Biochemist: The target is a bacterial DUF4286 family protein: MPFIARFSFDVPFGKKPAALALCKSWHRLEATLGWPEARVLEGSIGAPESRLEFEYQVESLSDLESMWNKLDDPRVAAFMEEEGNDLAPFVVPASNRWQIFRIRS

The starting minibinder is: MFLISLFRQARDEPEYYSPEMKQFLLRVARRNLRKFERMFRRLPIRARYIDENGDDFSEEEREELQRRLRRNYRYYREAEELVKQVLRKLEEQ

A model of the two together, with the target as the first chain:
């Protein structure tokens, strides 16, 4: 039974273009790790324009575990050590979260 | 941290999860606990390396590396404690 795993956060004022560019680089790394392609959503009405959401479809909770475990790959640590690749400056503190939804239809 | 929000929610509202979801969260928490314990054990080794190889670093580089190690120590200690709390709360159910 498939799930949507959603990662979301708010971006500080004025930083959204740079945040999106960095997220594009993260998604290229994710593809090399075998992660599914994220559907990218921006807030518009009812969700603030500062909000970014990234939805990954997985076929099971075991697949979700495997997906997350692939962040242990040394390539991730190497990527994060490069200047400018840390997401923290682009995330409003405490706004980041994962939400997992079972797909019913 | 990457999964901190999930662990906080599981610690604070454990009764809202089905048995299937609790087992998933327990597996993820146990793996992360082992990861944090391993990382915590490595910090003294890295600190000793910096001390013993001080000639390979400028004073500024050494200070930055030590600052990062102190930050990482605090971080992994806090993350380890959160995950232990999650395990206690979910296993009580």
């Amino acid at each position: 039974m498939p799930f949507i795993a959603r990662f979301s956060f708010d971006v500080p004022f004025g930083k959204k273009p740079a945040a999106l560019a960095l997220c594009k680089s993260w998604h290229r790394l994710e593809a090399t790790l075998g992660w599914p392609e994220a559907r990218v959503l921006e807030g518009s009405i009812g969700a603030p324009e500062s909000r970014l959401e990234f939805e990954y479809q997985v076929e099971s909770l075991s697949d979700l575990e495997s997906m997350w475990n692939k962040l242990d790959d040394p390539r991730v640590a190497a990527f994060m050590e490069e200047e400018g690749n840390d997401l923290a400056p682009f995330v409003v503190p405490a706004s980041n979260r994962w939400q997992i939804f079972r797909i019913r239809s | 941290m990457f999964l901190i929000s999930l662990f906080r929610q599981a610690r604070d509202e454990p009764e809202y999860y089905s048995p299937e979801m609790k087992q998933f969260l327990l597996r993820v928490a146990r793996r992360n606990l082992r990861k944090f314990e391993r990382m915590f054990r490595r910090l003294p080794i890295r600190a000793r390396y910096i001390d013993e190889n001080g000639d390979d670093f400028s004073e500024e580089e050494r200070e930055e590396l030590q600052r990062r190690l102190r930050r990482n120590y605090r971080y992994y200690r806090e993350a380890e404690e959160l995950v232990k709390q999650v395990l206690r709360k979910l296993e009580e159910q």

Structural biologist: All structures and outcomes here come from computational prediction, not measurement.

Biochemist: What does the first trial, M21Y with R27Y in the binder's second helix, do?

Structural biologist: The modelled interface deteriorates sharply. Met21 rests against the target's Leu61, whereas Tyr21 only grazes Leu61 and Ile100. Tyr27 touches the target's Glu65 but cannot form Arg27's salt bridge. Either loss could matter, and neither edit is kept.

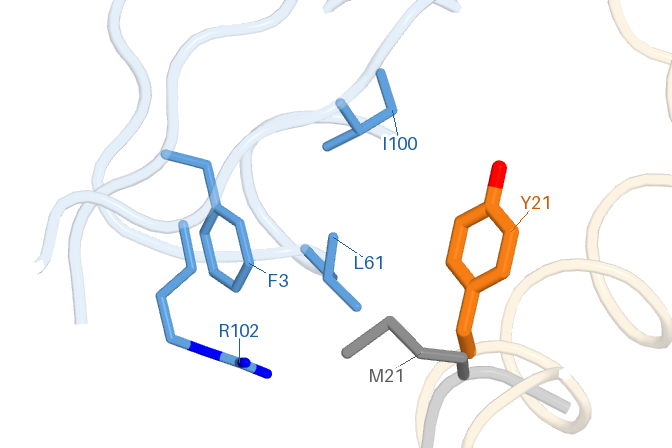
M21Y near the target's Leu61 and Ile100, with the old side chain gray, the new one orange and target residues blue. The close-ups each come from a single predicted structure, whose polar contacts are dashed; the description keeps to bonds found in a majority of the models.

Biochemist: And E20K, in the same helix?

Structural biologist: Predicted binding is about the same. Glu20 touches the target's Leu61 and pairs with its Arg102, while Lys20 finds no lasting partner. That salt bridge seems dispensable, but Glu20 stays.

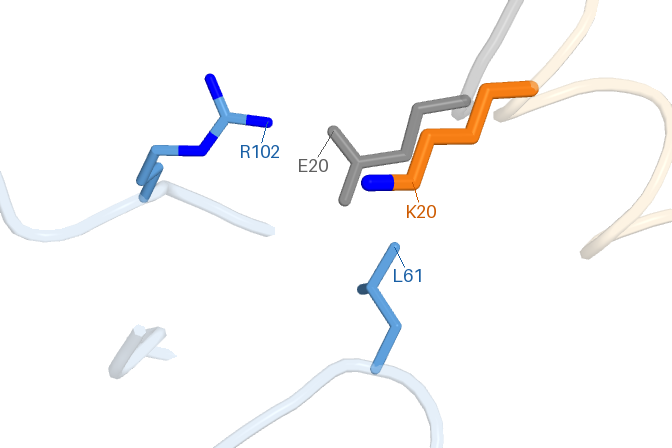
E20K beside the target's Leu61 and Arg102.

Biochemist: What about S5Y, in the first helix, with F24H?

Structural biologist: The pair underperforms in silico and is dropped. The binder shifts, and Tyr5 trades serine's hydrogen bond to the target's Trp98 backbone for packing on Phe7, Val91 and Asn96. His24 hydrogen-bonds to the target's Glu65 but loses phenylalanine's contacts with Leu64 and Trp68, perhaps suiting that largely nonpolar patch less well.

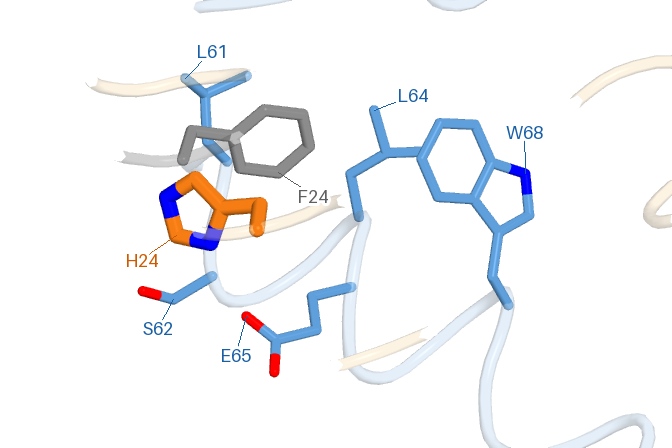
F24H with the target's Leu61, Ser62, Leu64, Glu65 and Trp68.

Biochemist: How does L6F fare?

Structural biologist: It is predicted to improve binding. Leu6 reaches only the target's Trp68, while Phe6 also meets Trp98, so the broader ring probably covers more aromatic surface. L6F joins the parent sequence, the best design so far.

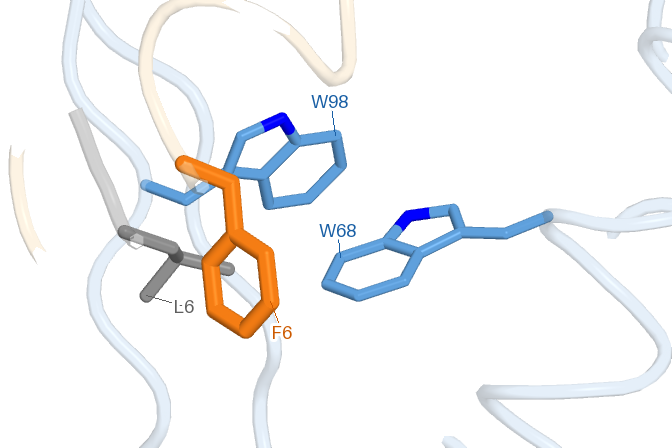
L6F with the target's Trp68 and Trp98.

Biochemist: And L43Y, farther along the second helix?

Structural biologist: It is expected to hurt badly and is discarded. Leu43 has no regular contact with the target, yet the variant cannot be placed reliably. Interface contacts don't explain this; tyrosine might disturb the binder's own fold.

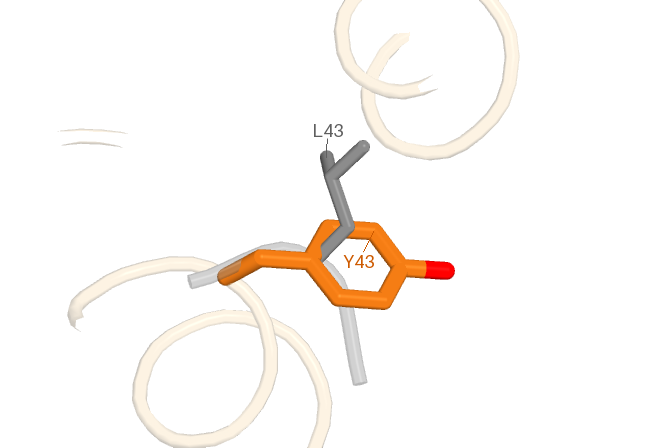
L43Y, with no target residue near enough to draw.

Biochemist: What happens with N32W?

Structural biologist: The modelled interface deteriorates, so the parent sequence stands. Asn32 has no steady partner, whereas Trp32 packs against the target's Asn69, Leu71 and Asp72 and hydrogen-bonds to Asn69. However, the binder's Arg31 loses its salt bridge to Asp72 and its Val28 leaves the target's Trp68, which may outweigh the gains.

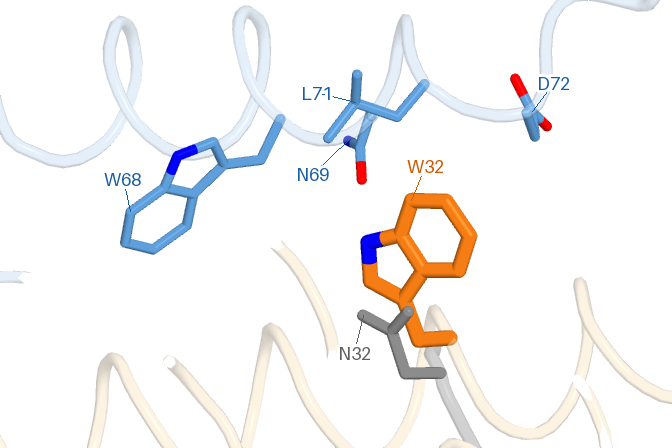
N32W with the target's Trp68, Asn69, Leu71 and Asp72.

Biochemist: And R31F together with N32W?

Structural biologist: This combination outperforms the parent sequence in silico, and both edits are kept. Trp32 makes the same contacts as before, while Phe31 lies against the target's Asn69 and Asp72, replacing arginine's hydrogen bond and salt bridge. Beside Trp32, phenylalanine seems the better neighbour, perhaps because it needs no precise polar pairing. Its effect alone is unknown.

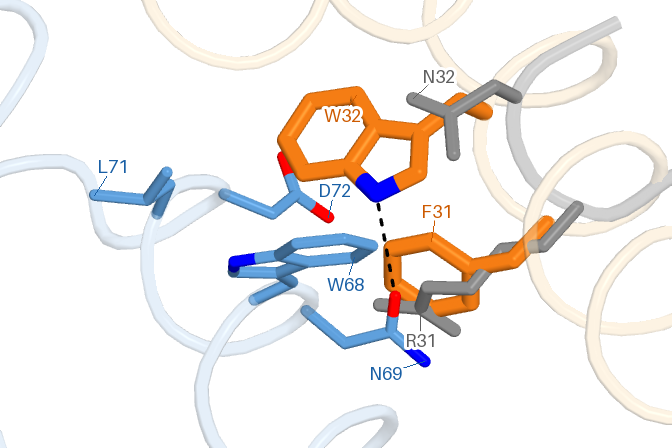
R31F and N32W with the target's Asn69, Leu71 and Asp72.

Biochemist: What do F6I and R38L do?

Structural biologist: They leave predicted binding essentially unchanged and aren't adopted. Like Phe6, Ile6 touches the target's Trp68 and Trp98, so a ring may be optional there. Leu38 gives up the salt bridge that Arg38 makes with the target's Asp72 in the parent sequence.

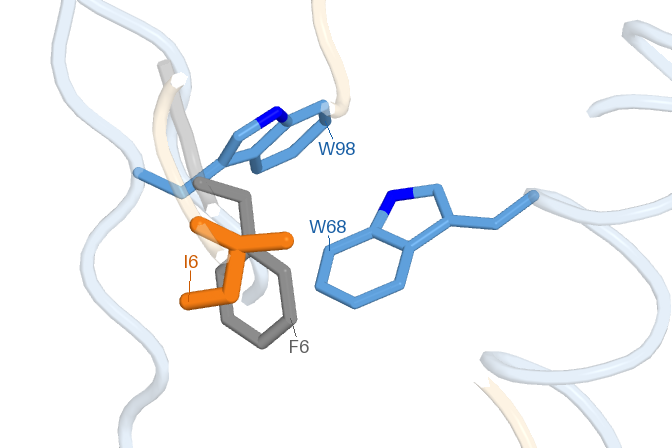
F6I with the target's Trp68 and Trp98.

Biochemist: How about R38F?

Structural biologist: It is expected to reduce affinity, so Arg38 stays. Phenylalanine loses the bridge to the target's Asp72 and gains no contact. The leucine variant loses that bridge too, so this alone doesn't account for the decline.

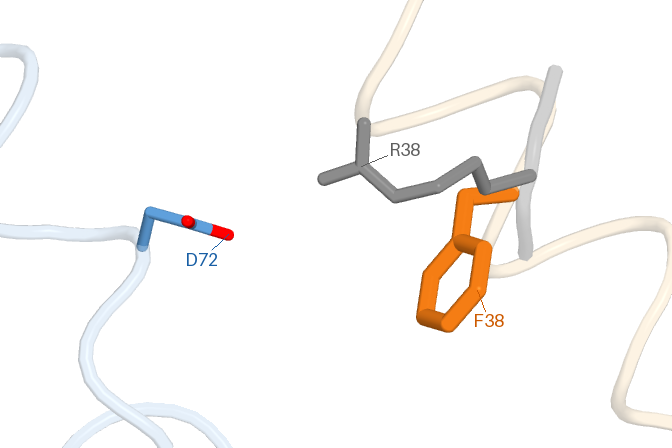
R38F near the target's Asp72.

Biochemist: And R38Y?

Structural biologist: The modelled interface holds level, and the parent sequence is retained. Tyr38 also abandons the target's Asp72 without finding another partner. The bridge looks optional, and the contacts don't reveal why phenylalanine does worse.

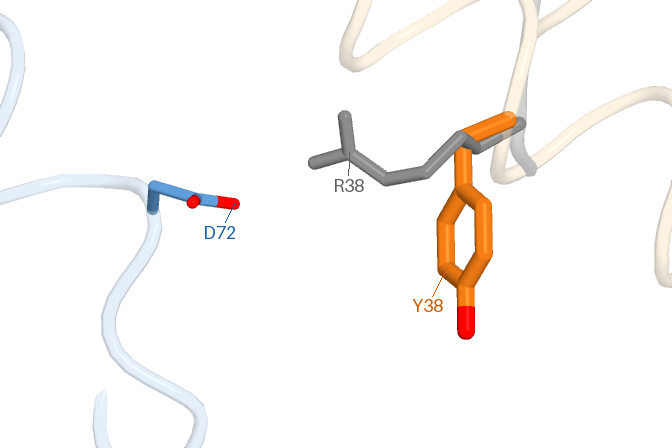
R38Y near the target's Asp72.

Biochemist: What comes of S5P with E64R, in the third helix?

Structural biologist: The modelled interface improves, and both edits carry forward. Pro5 touches the target's Asn96, as Ser5 does in the parent sequence, and binder position 64 stays clear of the target either way. Elsewhere, the binder's Phe2, Phe6 and Arg68 gain packing on the target's Trp35, Ile100 and Glu81, respectively. Proline may stiffen the start of the first helix, but neither edit can be credited alone.

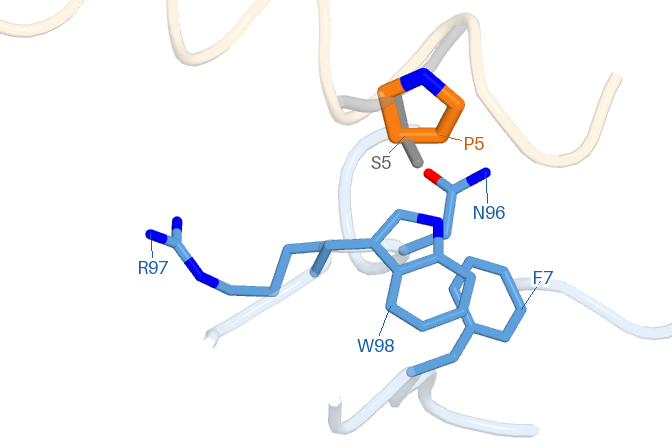
S5P with the target's Phe7, Asn96, Arg97 and Trp98.

Biochemist: What about Q9D, in the first helix?

Structural biologist: It is predicted to impair binding severely and is rejected. Gln9 packs on the target's Arg97 and hydrogen-bonds to the Trp98 backbone, while Asp9 only forms a salt bridge with Arg97. The binder shifts, and its Phe2 also loses a hydrogen bond to Trp98. Glutamine probably helps hold the binder along this strand.

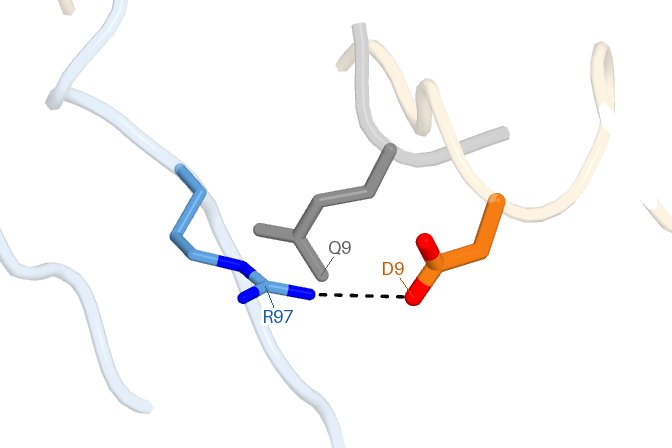
Q9D near the target's Arg97, with the old binder laid onto the new pose.

Biochemist: And F24Y with F31L?

Structural biologist: They underperform heavily in silico, and neither is kept. Phe24 normally covers the target's Leu61, Leu64, Glu65 and Trp68, and Phe31 its Asn69 and Asp72, but the variant has no dependable placement. An added hydroxyl at 24 or a lost ring at 31 could be responsible.

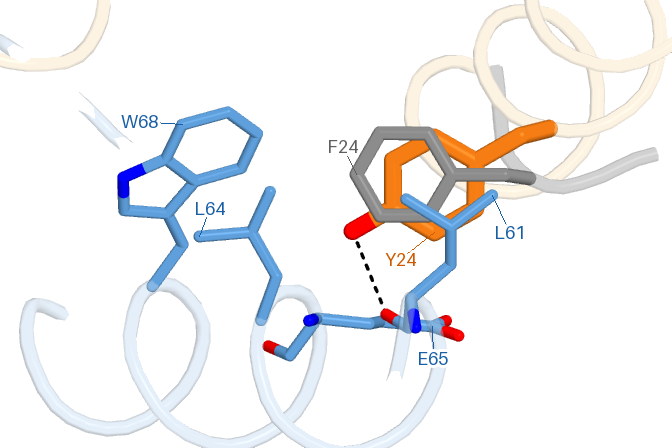
F24Y with the target's Leu61, Leu64, Glu65 and Trp68.

Biochemist: How do F24V and R27K fare?

Structural biologist: They are expected to reduce affinity greatly, so both are dropped. Val24 keeps the target's Leu61 and Glu65 but misses Leu64 and Trp68, probably being too short. Lys27 still touches Glu65 but lacks arginine's salt bridge, which may contribute.

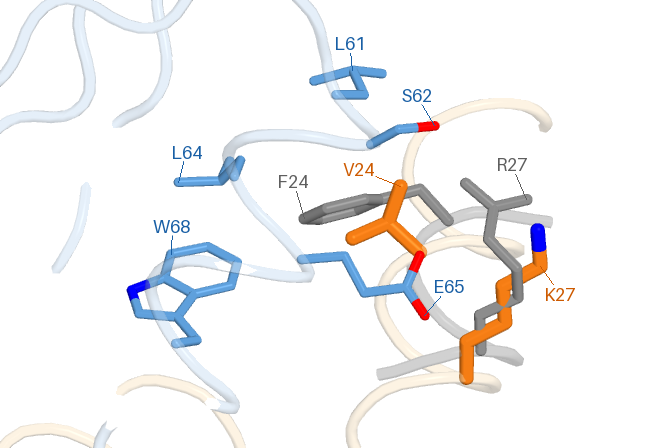
F24V and R27K with the target's Leu61, Leu64, Glu65 and Trp68.

Biochemist: What about L3W with Q9N?

Structural biologist: The modelled interface deteriorates drastically, leaving the parent sequence in place. No credible arrangement emerges, so the new contacts are unknown. Tryptophan might crowd the spot where Leu3 meets the target's Trp68, or asparagine might fall short of Gln9's hydrogen bond to the target's Trp98.

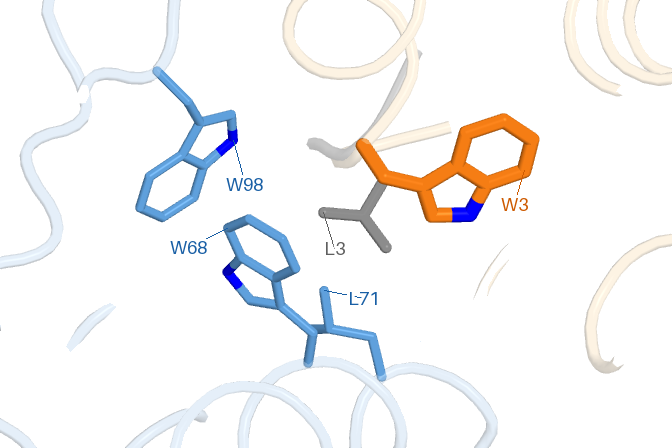
L3W with the target's Trp68, Leu71 and Trp98, the variant laid onto the earlier design's pose.

Biochemist: And F2D, in the binder's N-terminal loop?

Structural biologist: Predicted binding hardly changes, and Phe2 stays. Asp2 gives up packing on the target's Phe7, Trp26, Trp35 and Leu71 but keeps the backbone hydrogen bond to Trp98. The binder's Met1 takes up contacts with Trp26, Trp35 and Trp98, plausibly compensating for the missing ring.

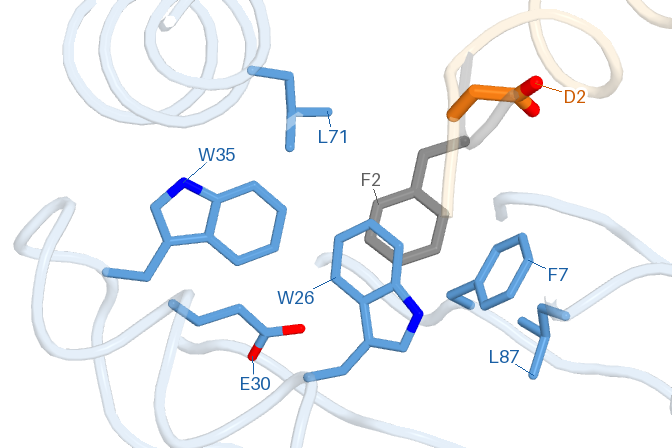
F2D with the target's Phe7, Trp26, Trp35 and Leu71.

Biochemist: What does Q9E do?

Structural biologist: It is expected to hurt and isn't kept. Glu9 pairs with the target's Arg97 but loses the hydrogen bond to the Trp98 backbone, and the binder's Glu13 loses its own bridge to Arg97. Glutamate matches glutamine's length, so the amide, which can donate a hydrogen bond, probably matters.

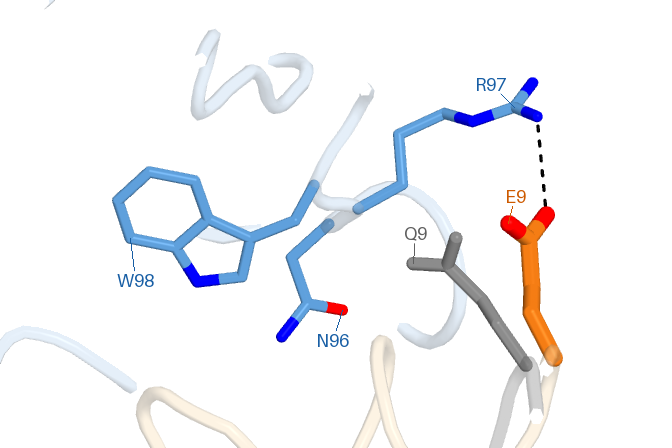
Q9E with the target's Asn96, Arg97 and Trp98.

Biochemist: And E13K, in the loop after the first helix, with F24L?

Structural biologist: The pair is predicted to impair binding substantially and is discarded. Lys13 forfeits glutamate's salt bridge to the target's Arg97. Leu24, like valine, touches the target's Leu61 and Glu65 but misses Leu64 and Trp68. Both losses are plausible causes.

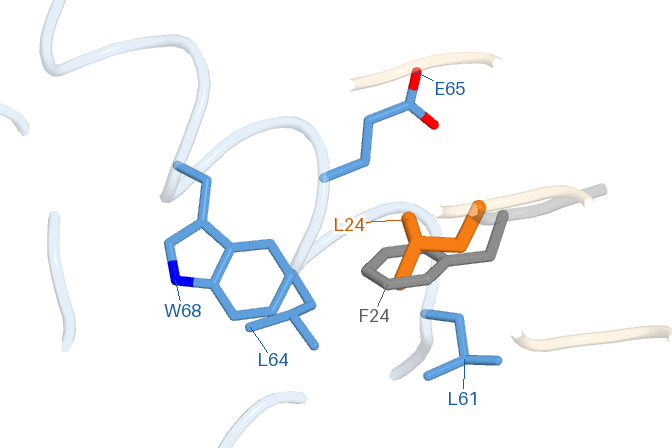
F24L with the target's Leu61, Leu64, Glu65 and Trp68.

Biochemist: How about M1I with F2Y?

Structural biologist: This variant underperforms in silico, so neither edit stays. Ile1 loses methionine's contact with the target's Met80. Tyr2 retains phenylalanine's contacts and adds a hydrogen bond to the target's Glu30, but the binder's Phe6 leaves Ile100. The new bond apparently doesn't offset the losses.

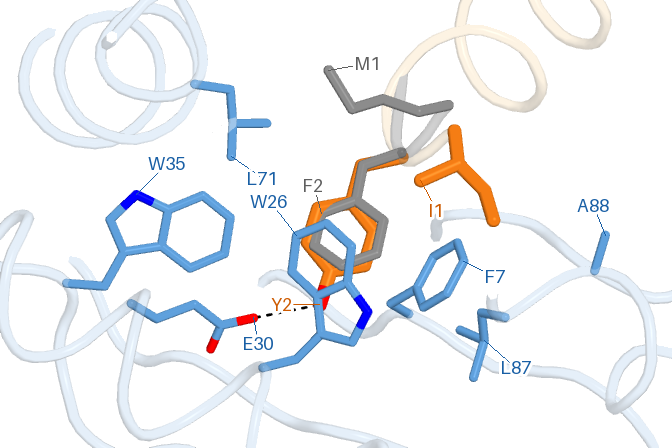
M1I and F2Y with the target's Phe7, Trp26, Glu30, Trp35 and Leu71.

Biochemist: Which design comes out best overall?

Structural biologist: The one carrying S5P, L6F, R31F, N32W and E64R, which far outperforms the starting design in silico and has a confidently predicted interface: MFLIPFFRQARDEPEYYSPEMKQFLLRVARFWLRKFERMFRRLPIRARYIDENGDDFSEEERERLQRRLRRNYRYYREAEELVKQVLRKLEEQ

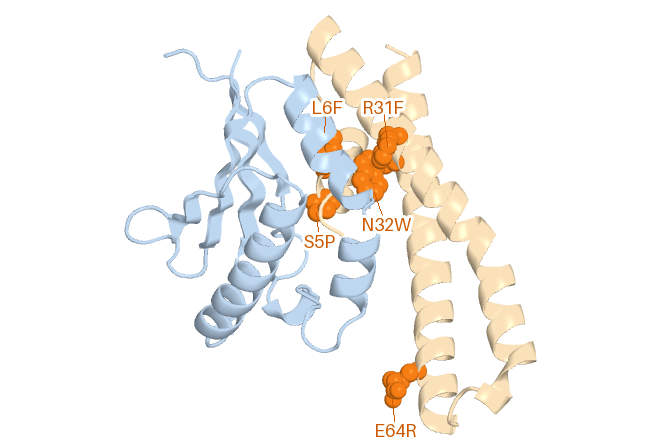
The final complex, with the target pale blue, the binder pale orange and side chains that differ from the start as orange spheres.

Biochemist: What does this target want from a binder?

Structural biologist: The predictions favor nonpolar packing around the target's Trp68 and Trp98. That means a sizeable hydrophobic residue at binder position 6, Leu3 alongside, and phenylalanine at 24, reaching from the target's Leu61 to Trp68. Every variant replacing Phe24 fares worse, though each carries a second edit. The binder's Phe31 and Trp32 are favored together over the target's Asn69 and Asp72, as is the pairing of Pro5 with Arg64.

The target's Trp98 backbone suits hydrogen bonds from the binder's Gln9 side chain and position 2 backbone, while its Trp26 and Trp35 take a nonpolar partner, either Phe2 or Met1. Salt bridges from binder positions 20 and 38 look dispensable; those from Glu13 and Arg27 may matter but are never isolated. The predictions argue against acids at binder position 9, tyrosine at 43, phenylalanine at 38, and Trp32 while Arg31 remains.